The target is a NIPSNAP protein from Paraburkholderia, or possibly one domain of it. Its sequence is: MFYELRTYICTPGRLHAVAERFEHPVLGIFHELGIQTIGFWTTEADSKSELIYLLKWNSEAERAEKMGAFLKDPRWLEAKLSSERDGPIVESFSAKTLTPTTFSALR

The binder is a 117-residue nanobody that starts as: QVQLQESGGGLVEAGGSLRLSCLGSGLNSNFLLEGWFRQAPGKEREFVASILSVDGRTNYADSVKGRFTISRDNAKNTVYLQMSSLKPEDTAVYYCAGVNLEGQVVWGQGTQVTVSS

Computed backbone of the complex, before any changes:
């Protein structure tokens, strides 16, 4: 069991578009696939807009299977095509695998 | 390099039909999803129809349901949009587009469709 922290660096001025795409359809797809979401946050600093979210995985096999299914989901594909009709809305992303400490409330 | 090339546009009278074609060419011309969008003068580009490569499932904008049909010929790497019962409000530049296997969005150059009353 581990957590995954995912950070999207948004194209300038497009944070709202990224958040909207998560709200519809991404969160619904995550729920249907049984992807455990802990939280979603935004931050804006130094002219940089980010959307950050935390997922919980029971295993790497689960992550690979469920993220693979998500990336091929027709609703995701349609949302990606439509939301990016005027160019990409995410400049880059990163992911970190996290192991909770024994003193963490999230274990 | 992946290219999408539309053809089949033109002038047609209201109530008429046209078939648009979108040919994929290049090294990475395989798509997970392909579709058609359109843009009328002074308006934003809007969704028209889409088709999944894996099983052929389709989706349509409400404004074109029952009049337009999207299809795919895998052997020719071509997506079609059969347009029937055309109306003047269907006048637009039609773009084909897709999401390739690497998750990248690819657009065609567009083809003009003009429906006269």
């Amino acid at each position: 069991m581990f957590y995954e922290l995912r950070t999207y660096i948004c194209t300038p001025g497009r944070l709202h578009a990224v958040a909207e795409r998560f709200e519809h359809p991404v969160l619904g797809i995550f729920h249907e696939l049984g992807i455990q979401t802990i939280g979603f946050w935004t931050t804006e600093a130094d002219s940089k807009s980010e959307l950050i979210y935390l997922l919980k995985w029971n295993s790497e096999a689960e992550r690979a299977e469920k993220m693979g299914a998500f990336l091929k989901d027709p609703r995701w594909l349609e949302a990606k095509l439509s939301s990016e009709r005027d160019g990409p809305i995410v400049e880059s992303f990163s992911a970190k695998t996290l192991t909770p400490t024994t003193f963490s409330a999230l274990r | 390099q992946v290219q999408l090339q539309e053809s089949g546009g033109g002038l047609v009278e209201a109530g008429g039909s046209l078939r648009l074609s979108c040919l994929g060419s290049g090294l990475n011309s395989n798509f997970l999803l392909e579709g058609w969008f359109r843009q009328a003068p002074g308006k934003e580009r809007e969704f028209v129809a889409s088709i999944l490569s894996v099983d052929g499932r389709t989706n349509y904008a409400d404004s074109v349901k029952g009049r337009f049909t999207i299809s795919r010929d895998n052997a020719k790497n071509t997506v079609y949009l059969q347009m029937s019962s055309l109306k003047p409000e269907d006048t637009a530049v039609y773009y084909c587009a897709g999401v390739n296997l690497e998750g990248q969005v690819v657009w065609g150059q567009g083809t003009q469709v003009t429906v006269s009353s």

The site is a largely helical stretch of the target, where nonpolar P74, L77 and L81 lie among charged E78, K80, E84 and R85. Numbering runs sequentially along each chain, without an antibody scheme. All structures here are computed, and each effect reflects a prediction of interface quality, not a measurement. The starting design is the initial running best.

Q: What does the nanobody gain or lose from L52I/V105I?

A: L52 in CDR2 rests on target P74, and V105 in CDR3 lies against target K80, L81 and E84. Predicted affinity falls, so the starting design stays. Both isoleucines keep the same partners, and the contacts leave the loss unexplained.

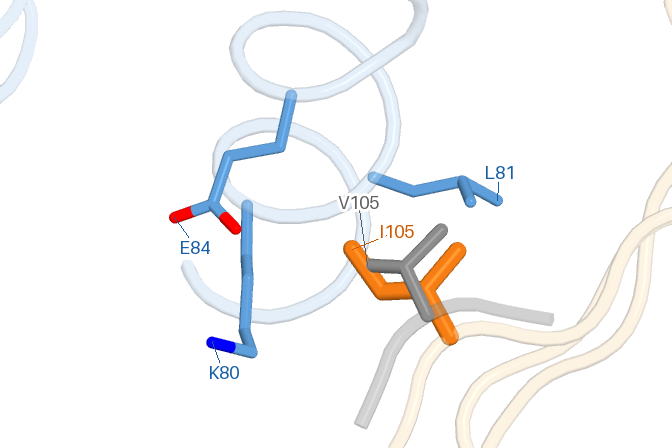
V105I beside target K80, L81 and E84, with the old side chain gray, the new one orange and target residues blue. Each close-up shows one of several predicted models, with close polar atoms joined by dashes; the description keeps to bonds found in a majority of the models.

Q: How does L32M/V105Y fare?

A: L32 in CDR1 touches target L77, while V105 meets target K80, L81 and E84. The predicted effect is strongly negative, and the candidate is dropped. It has no reliable placement on the target. Tyrosine may be too large for the space beside the helix, although methionine could share the blame.

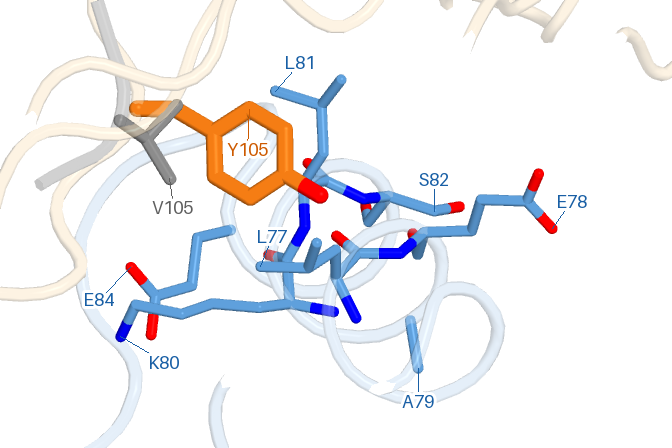
V105Y overlaid on the earlier design's pose, near target K80, L81 and E84.

Q: What happens with L33Y/A97D?

A: L33 in CDR1 leans on target L77 and E78, and A97 in CDR3 on target L81. The pair is expected to reduce affinity greatly and is discarded. The complex cannot be modelled with confidence. Burying aspartate's charge against a leucine is probably costly, and tyrosine may crowd the helix.

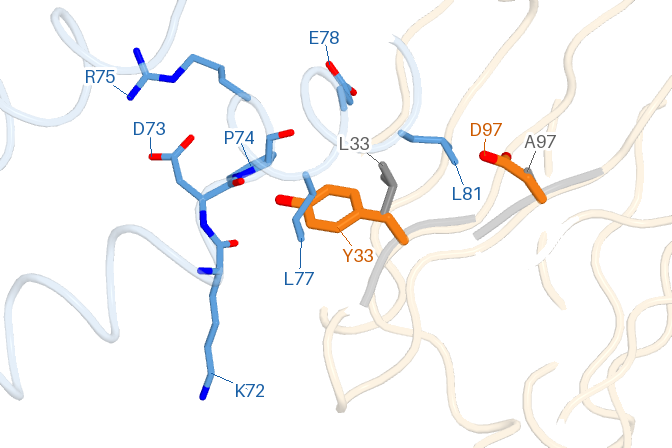
L33Y/A97D on the earlier design's pose, with target L77, E78 and L81.

Q: And if the changes are R57W/V105Y?

A: R57 in CDR2 only grazes target P74, whereas V105 sits against target K80, L81 and E84. Predicted affinity falls steeply, leaving the starting design in place. No dependable binding geometry emerges. Two failed candidates now share V105Y, which strengthens the suspicion of crowding without clearing tryptophan.

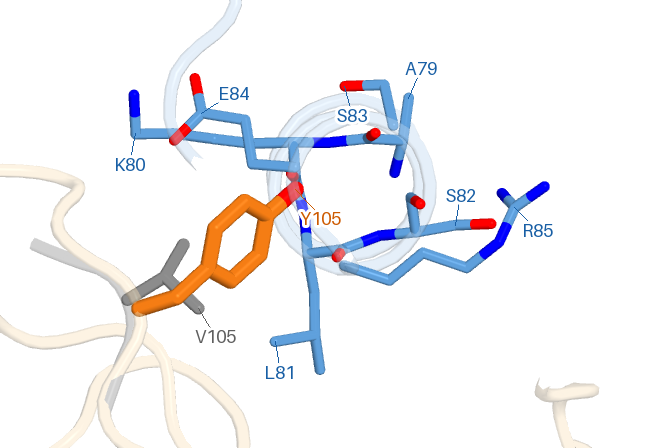
V105Y superimposed on the earlier design's pose, beside target K80, L81 and E84.

Q: What comes of S50Y/R57W?

A: Both are in CDR2, where S50 hydrogen-bonds to target E78 and R57 brushes target P74. These changes are expected to hurt badly, and neither is kept. The nanobody's position becomes uncertain. Tyrosine retains a hydroxyl but holds it much farther out than serine does, probably spoiling the bond, while tryptophan adds more bulk nearby.

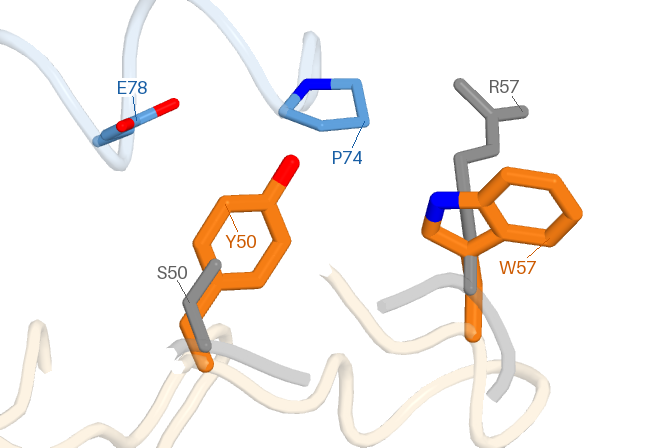
S50Y/R57W with target P74 and E78.

Q: How does L33A/S50Y compare with the running best?

A: L33 covers target L77 and E78, and S50 bonds to that same glutamate. The predicted effect is negative, so the candidate is set aside. A33 reaches only L77, and Y50 touches E78 without a hydrogen bond. The nanobody's N59 also loses its bond to E78, and its A97 and W107 lose contact with target L81. Alanine may make some room for the ring, but the interface appears to loosen.

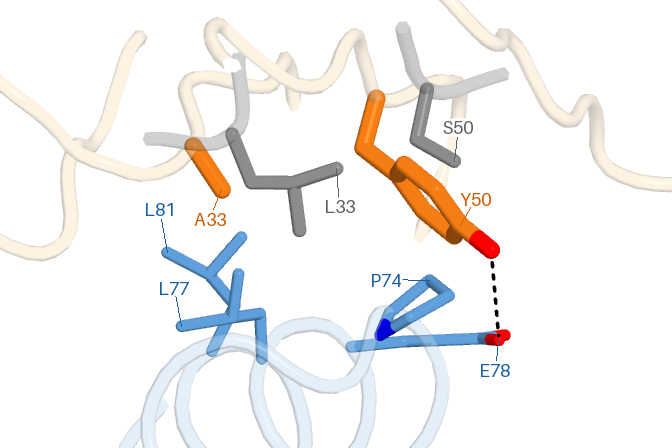
L33A/S50Y among target P74, L77, E78 and L81.

Q: What is the effect of S29A/L32Y?

A: In CDR1, S29 has no lasting contact with the target, and L32 touches target L77. The pair is expected to enhance affinity and becomes the running best. Y32 keeps L77 and also reaches target K72, while A29 stays out of contact. The nanobody's L33 picks up target P74 and its F47 meets target E78, though its R45 nears the like-charged target R85. Tyrosine's broad ring, which can lie along lysine's hydrocarbon stem, is the likelier contributor, but it is not tested alone.

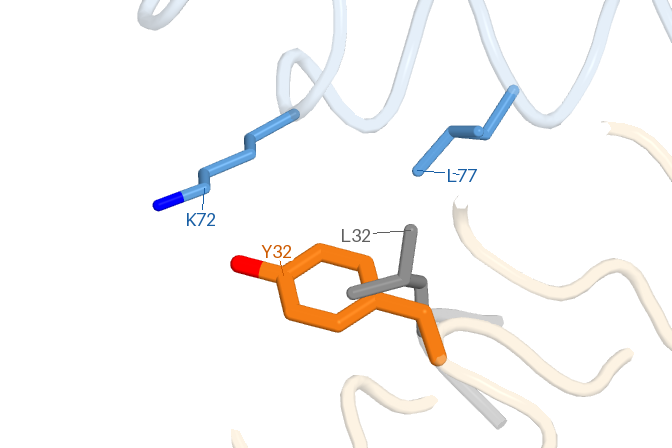
L32Y next to target K72 and L77.

Q: What does L33F/S50A do?

A: L33 now contacts target P74, L77 and E78, and S50 both touches and hydrogen-bonds to E78. Predicted affinity falls sharply, and the running best stands. No trustworthy complex is obtained. Alanine cannot make serine's bond, and phenylalanine may fit poorly in leucine's place.

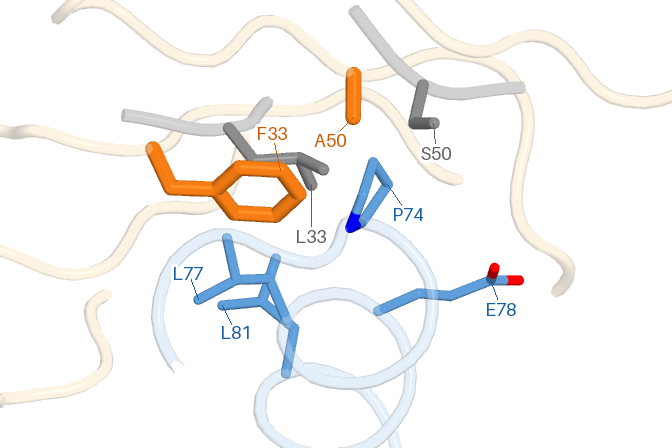
L33F/S50A with target P74, L77, E78 and L81.

Q: How do the changes Y32D/L101R turn out?

A: Y32 spans target K72 and L77, and L101 in CDR3 also rests on K72. The candidate is expected to reduce affinity and is not carried forward. D32 retains both partners and forms a salt bridge with K72, but R101 hardly reaches that lysine. The nanobody's L33 loses P74, and its S50 loses E78 altogether. An exposed salt bridge may not repay those losses, and arginine may be repelled by lysine.

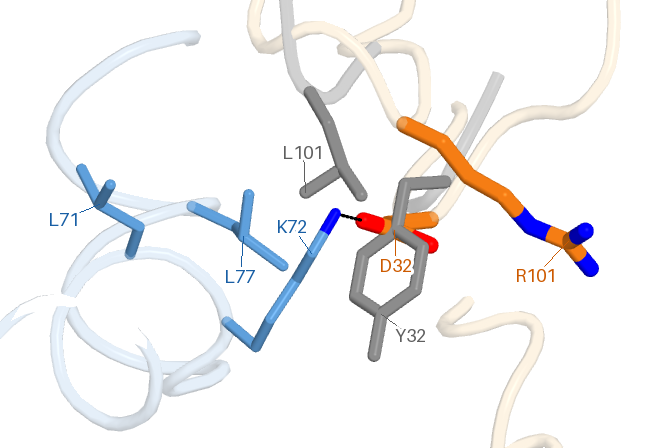
Y32D/L101R near target L71, K72 and L77.

Q: What follows from G103Q/V105T?

A: In CDR3, G103 just skims target K80, and V105 now contacts target K80 and L81. Predicted affinity rises, making this the running best. Q103 nestles against target L71 and hydrogen-bonds to its backbone and to target W76, while its own backbone bonds to K80. T105 keeps valine's partners and adds contact and a hydrogen bond with target E84.

Glutamine offers reach that glycine lacks, and threonine supplies a hydroxyl in a valine-sized shape, so either or both could account for the gain. The L33 contact with P74, the F47 contact with E78 and the close charge pairing of R45 with R85 disappear.

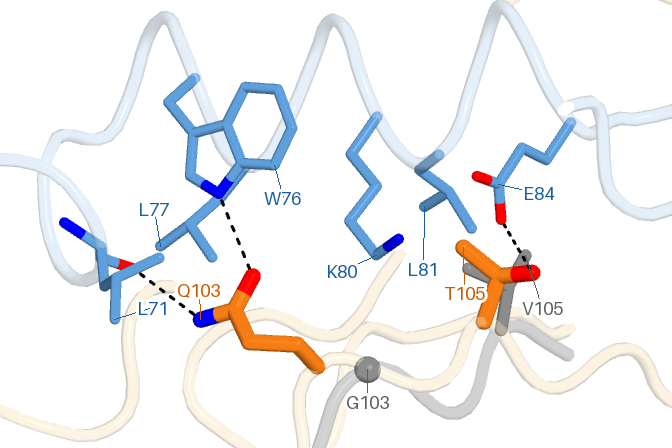
G103Q/V105T with target L71, W76, K80, L81 and E84.

Q: Where does S50I/N59H leave the design?

A: S50 and N59 in CDR2 each hydrogen-bond to target E78. The predicted effect is heavily negative, and both original residues stay. The model finds no convincing placement. Isoleucine has no side-chain donor, and histidine's ring may not reproduce asparagine's geometry, so E78 could lose both partners.

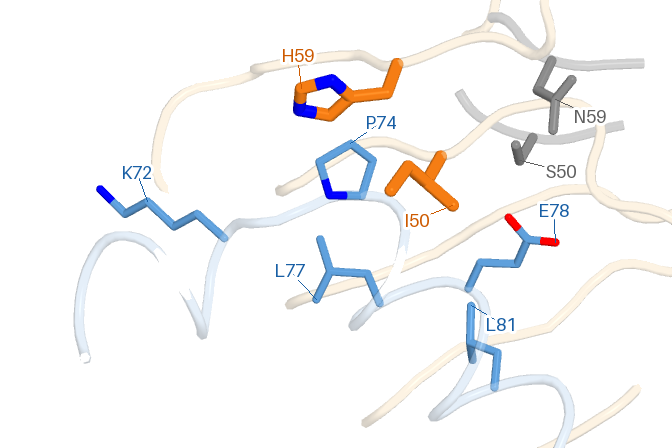
S50I/N59H near target P74, L77 and E78.

Q: What about A97Y/T105F?

A: A97 touches target L81, as does T105, which also contacts target K80 and bonds to target E84. The changes are expected to hurt considerably and are rejected. How the chains would meet is unclear. Two rings replacing small side chains probably overfill the space around L81, and phenylalanine gives up the hydrogen bond.

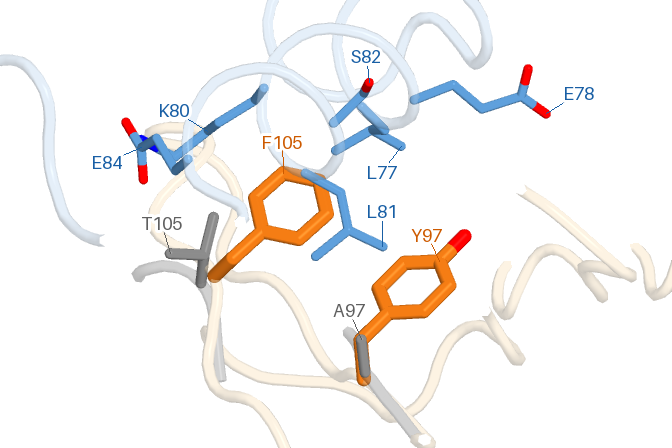
A97Y/T105F laid over the earlier design's pose, with target K80, L81 and E84.

Q: What is predicted for D55N/N100L?

A: Neither D55 in CDR2 nor N100 in CDR3 makes steady contact with the target. Predicted affinity falls, so the running best holds. The replacements make no steady contact either. An effect on loop shape is possible, but the interface offers no explanation.

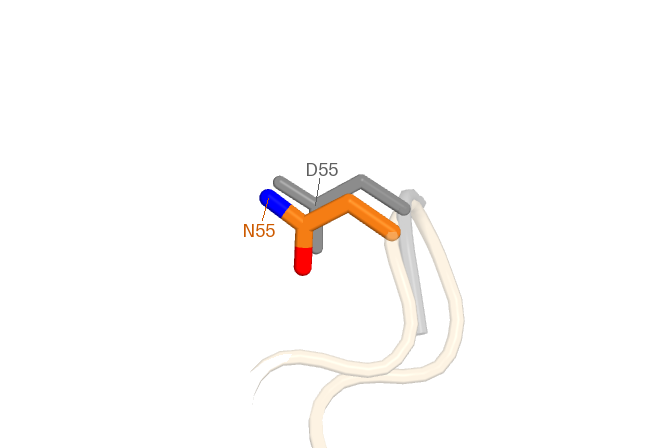
D55N, with no target residue close enough to draw.

Q: How does the design respond to L33F/T105H?

A: L33 lies on target L77 and E78, and T105 meets target K80, L81 and E84, bonding to the last. This candidate is expected to reduce affinity substantially and goes no further. Its placement is unreliable. Histidine can form hydrogen bonds but may be too wide here, and L33F has already appeared in another failed pair.

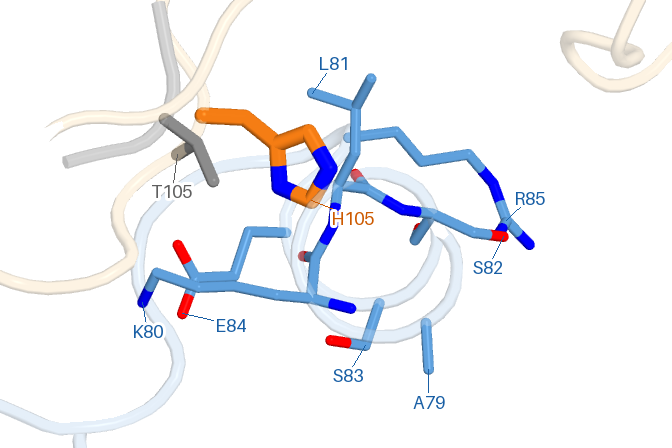
T105H mapped onto the earlier design's pose, by target K80, L81 and E84.

Q: What results from N28G/E102S?

A: N28 in CDR1 and E102 in CDR3 both lack persistent target contacts. Predicted affinity is essentially unchanged, and the running best is retained. Glycine and serine also stay clear of the target, suggesting that these side chains contribute little to the interface.

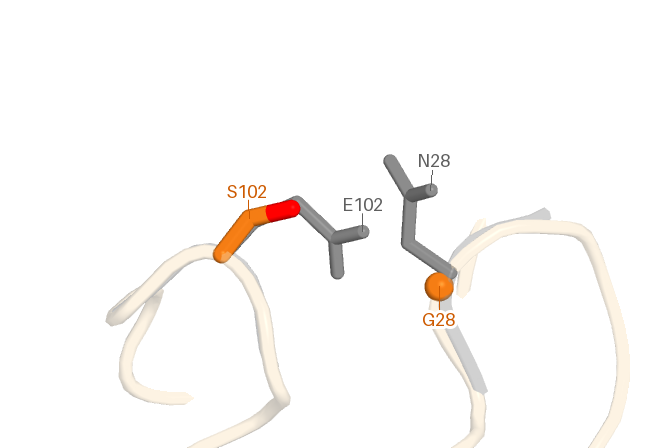
N28G/E102S, with no target residue within drawing distance.

Q: How does N59S/T105D perform?

A: N59 hydrogen-bonds to target E78, and T105 to target E84. A large negative effect is predicted, so neither change stays. The nanobody has no well-defined position on the target. Serine may be too short to reach E78, while aspartate would set a negative charge beside E84.

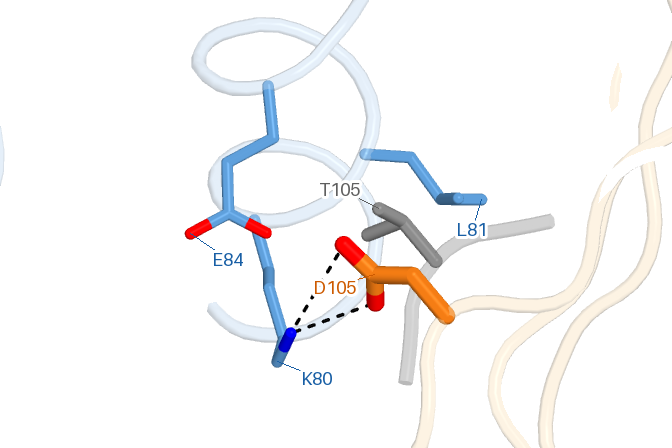
T105D beside target K80, L81 and E84.

Q: What does N59L/T105K bring?

A: N59 bonds to target E78, and T105 lies against target K80 and L81 while bonding to target E84. Predicted affinity falls a long way, and the candidate is dropped. No credible arrangement is found. Leucine's side chain cannot hydrogen-bond, and lysine, despite a charge that complements E84, may be too long or too near K80.

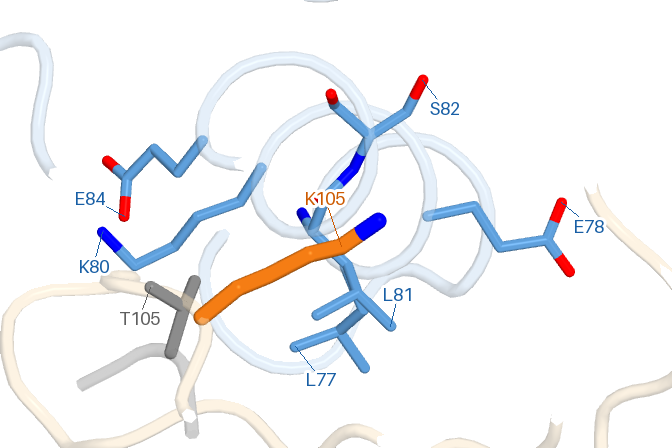
T105K placed on the earlier design's pose, with target K80, L81 and E84.

The best design overall carries S29A/L32Y/G103Q/V105T. It is predicted to bind far better than the starting design, with moderate confidence in the modelled interface. Its sequence is: QVQLQESGGGLVEAGGSLRLSCLGSGLNANFYLEGWFRQAPGKEREFVASILSVDGRTNYADSVKGRFTISRDNAKNTVYLQMSSLKPEDTAVYYCAGVNLEQQTVWGQGTQVTVSS

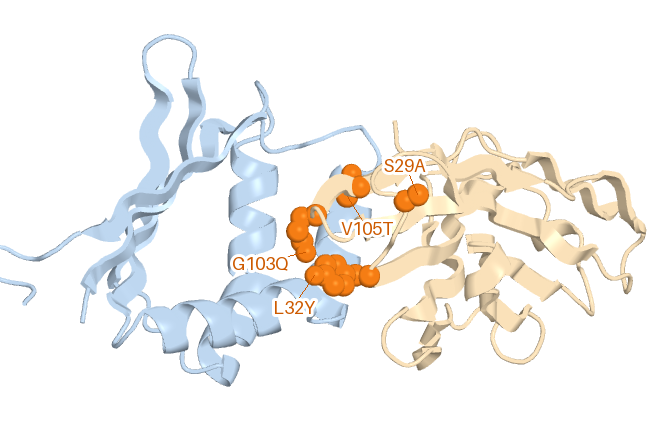
The whole final complex, with the target pale blue, the nanobody pale orange and the side chains that differ from the start as orange spheres.

The predictions favor a close nonpolar fit along the target's helix, flanked by well-placed hydrogen bonds. Nanobody L33, A97, V99 and framework F37 and W107 together cover target L77 and L81, while L52 meets target P74 and Y32 extends the contact to target K72. Target E78 appears to want the small polar pair S50 and N59. In CDR3, the favored combination is Q103, long enough to bond with target L71 and W76, and compact T105, whose hydroxyl suits target E84. Framework E44 forms a salt bridge with target R85.

Because changes come in pairs, individual preferences remain inferences. The predictions argue against rings at nanobody positions 33, 50, 97 and 105, against shrinking L33, against charges at 97 or 105, and against giving up either hydrogen bond to target E78.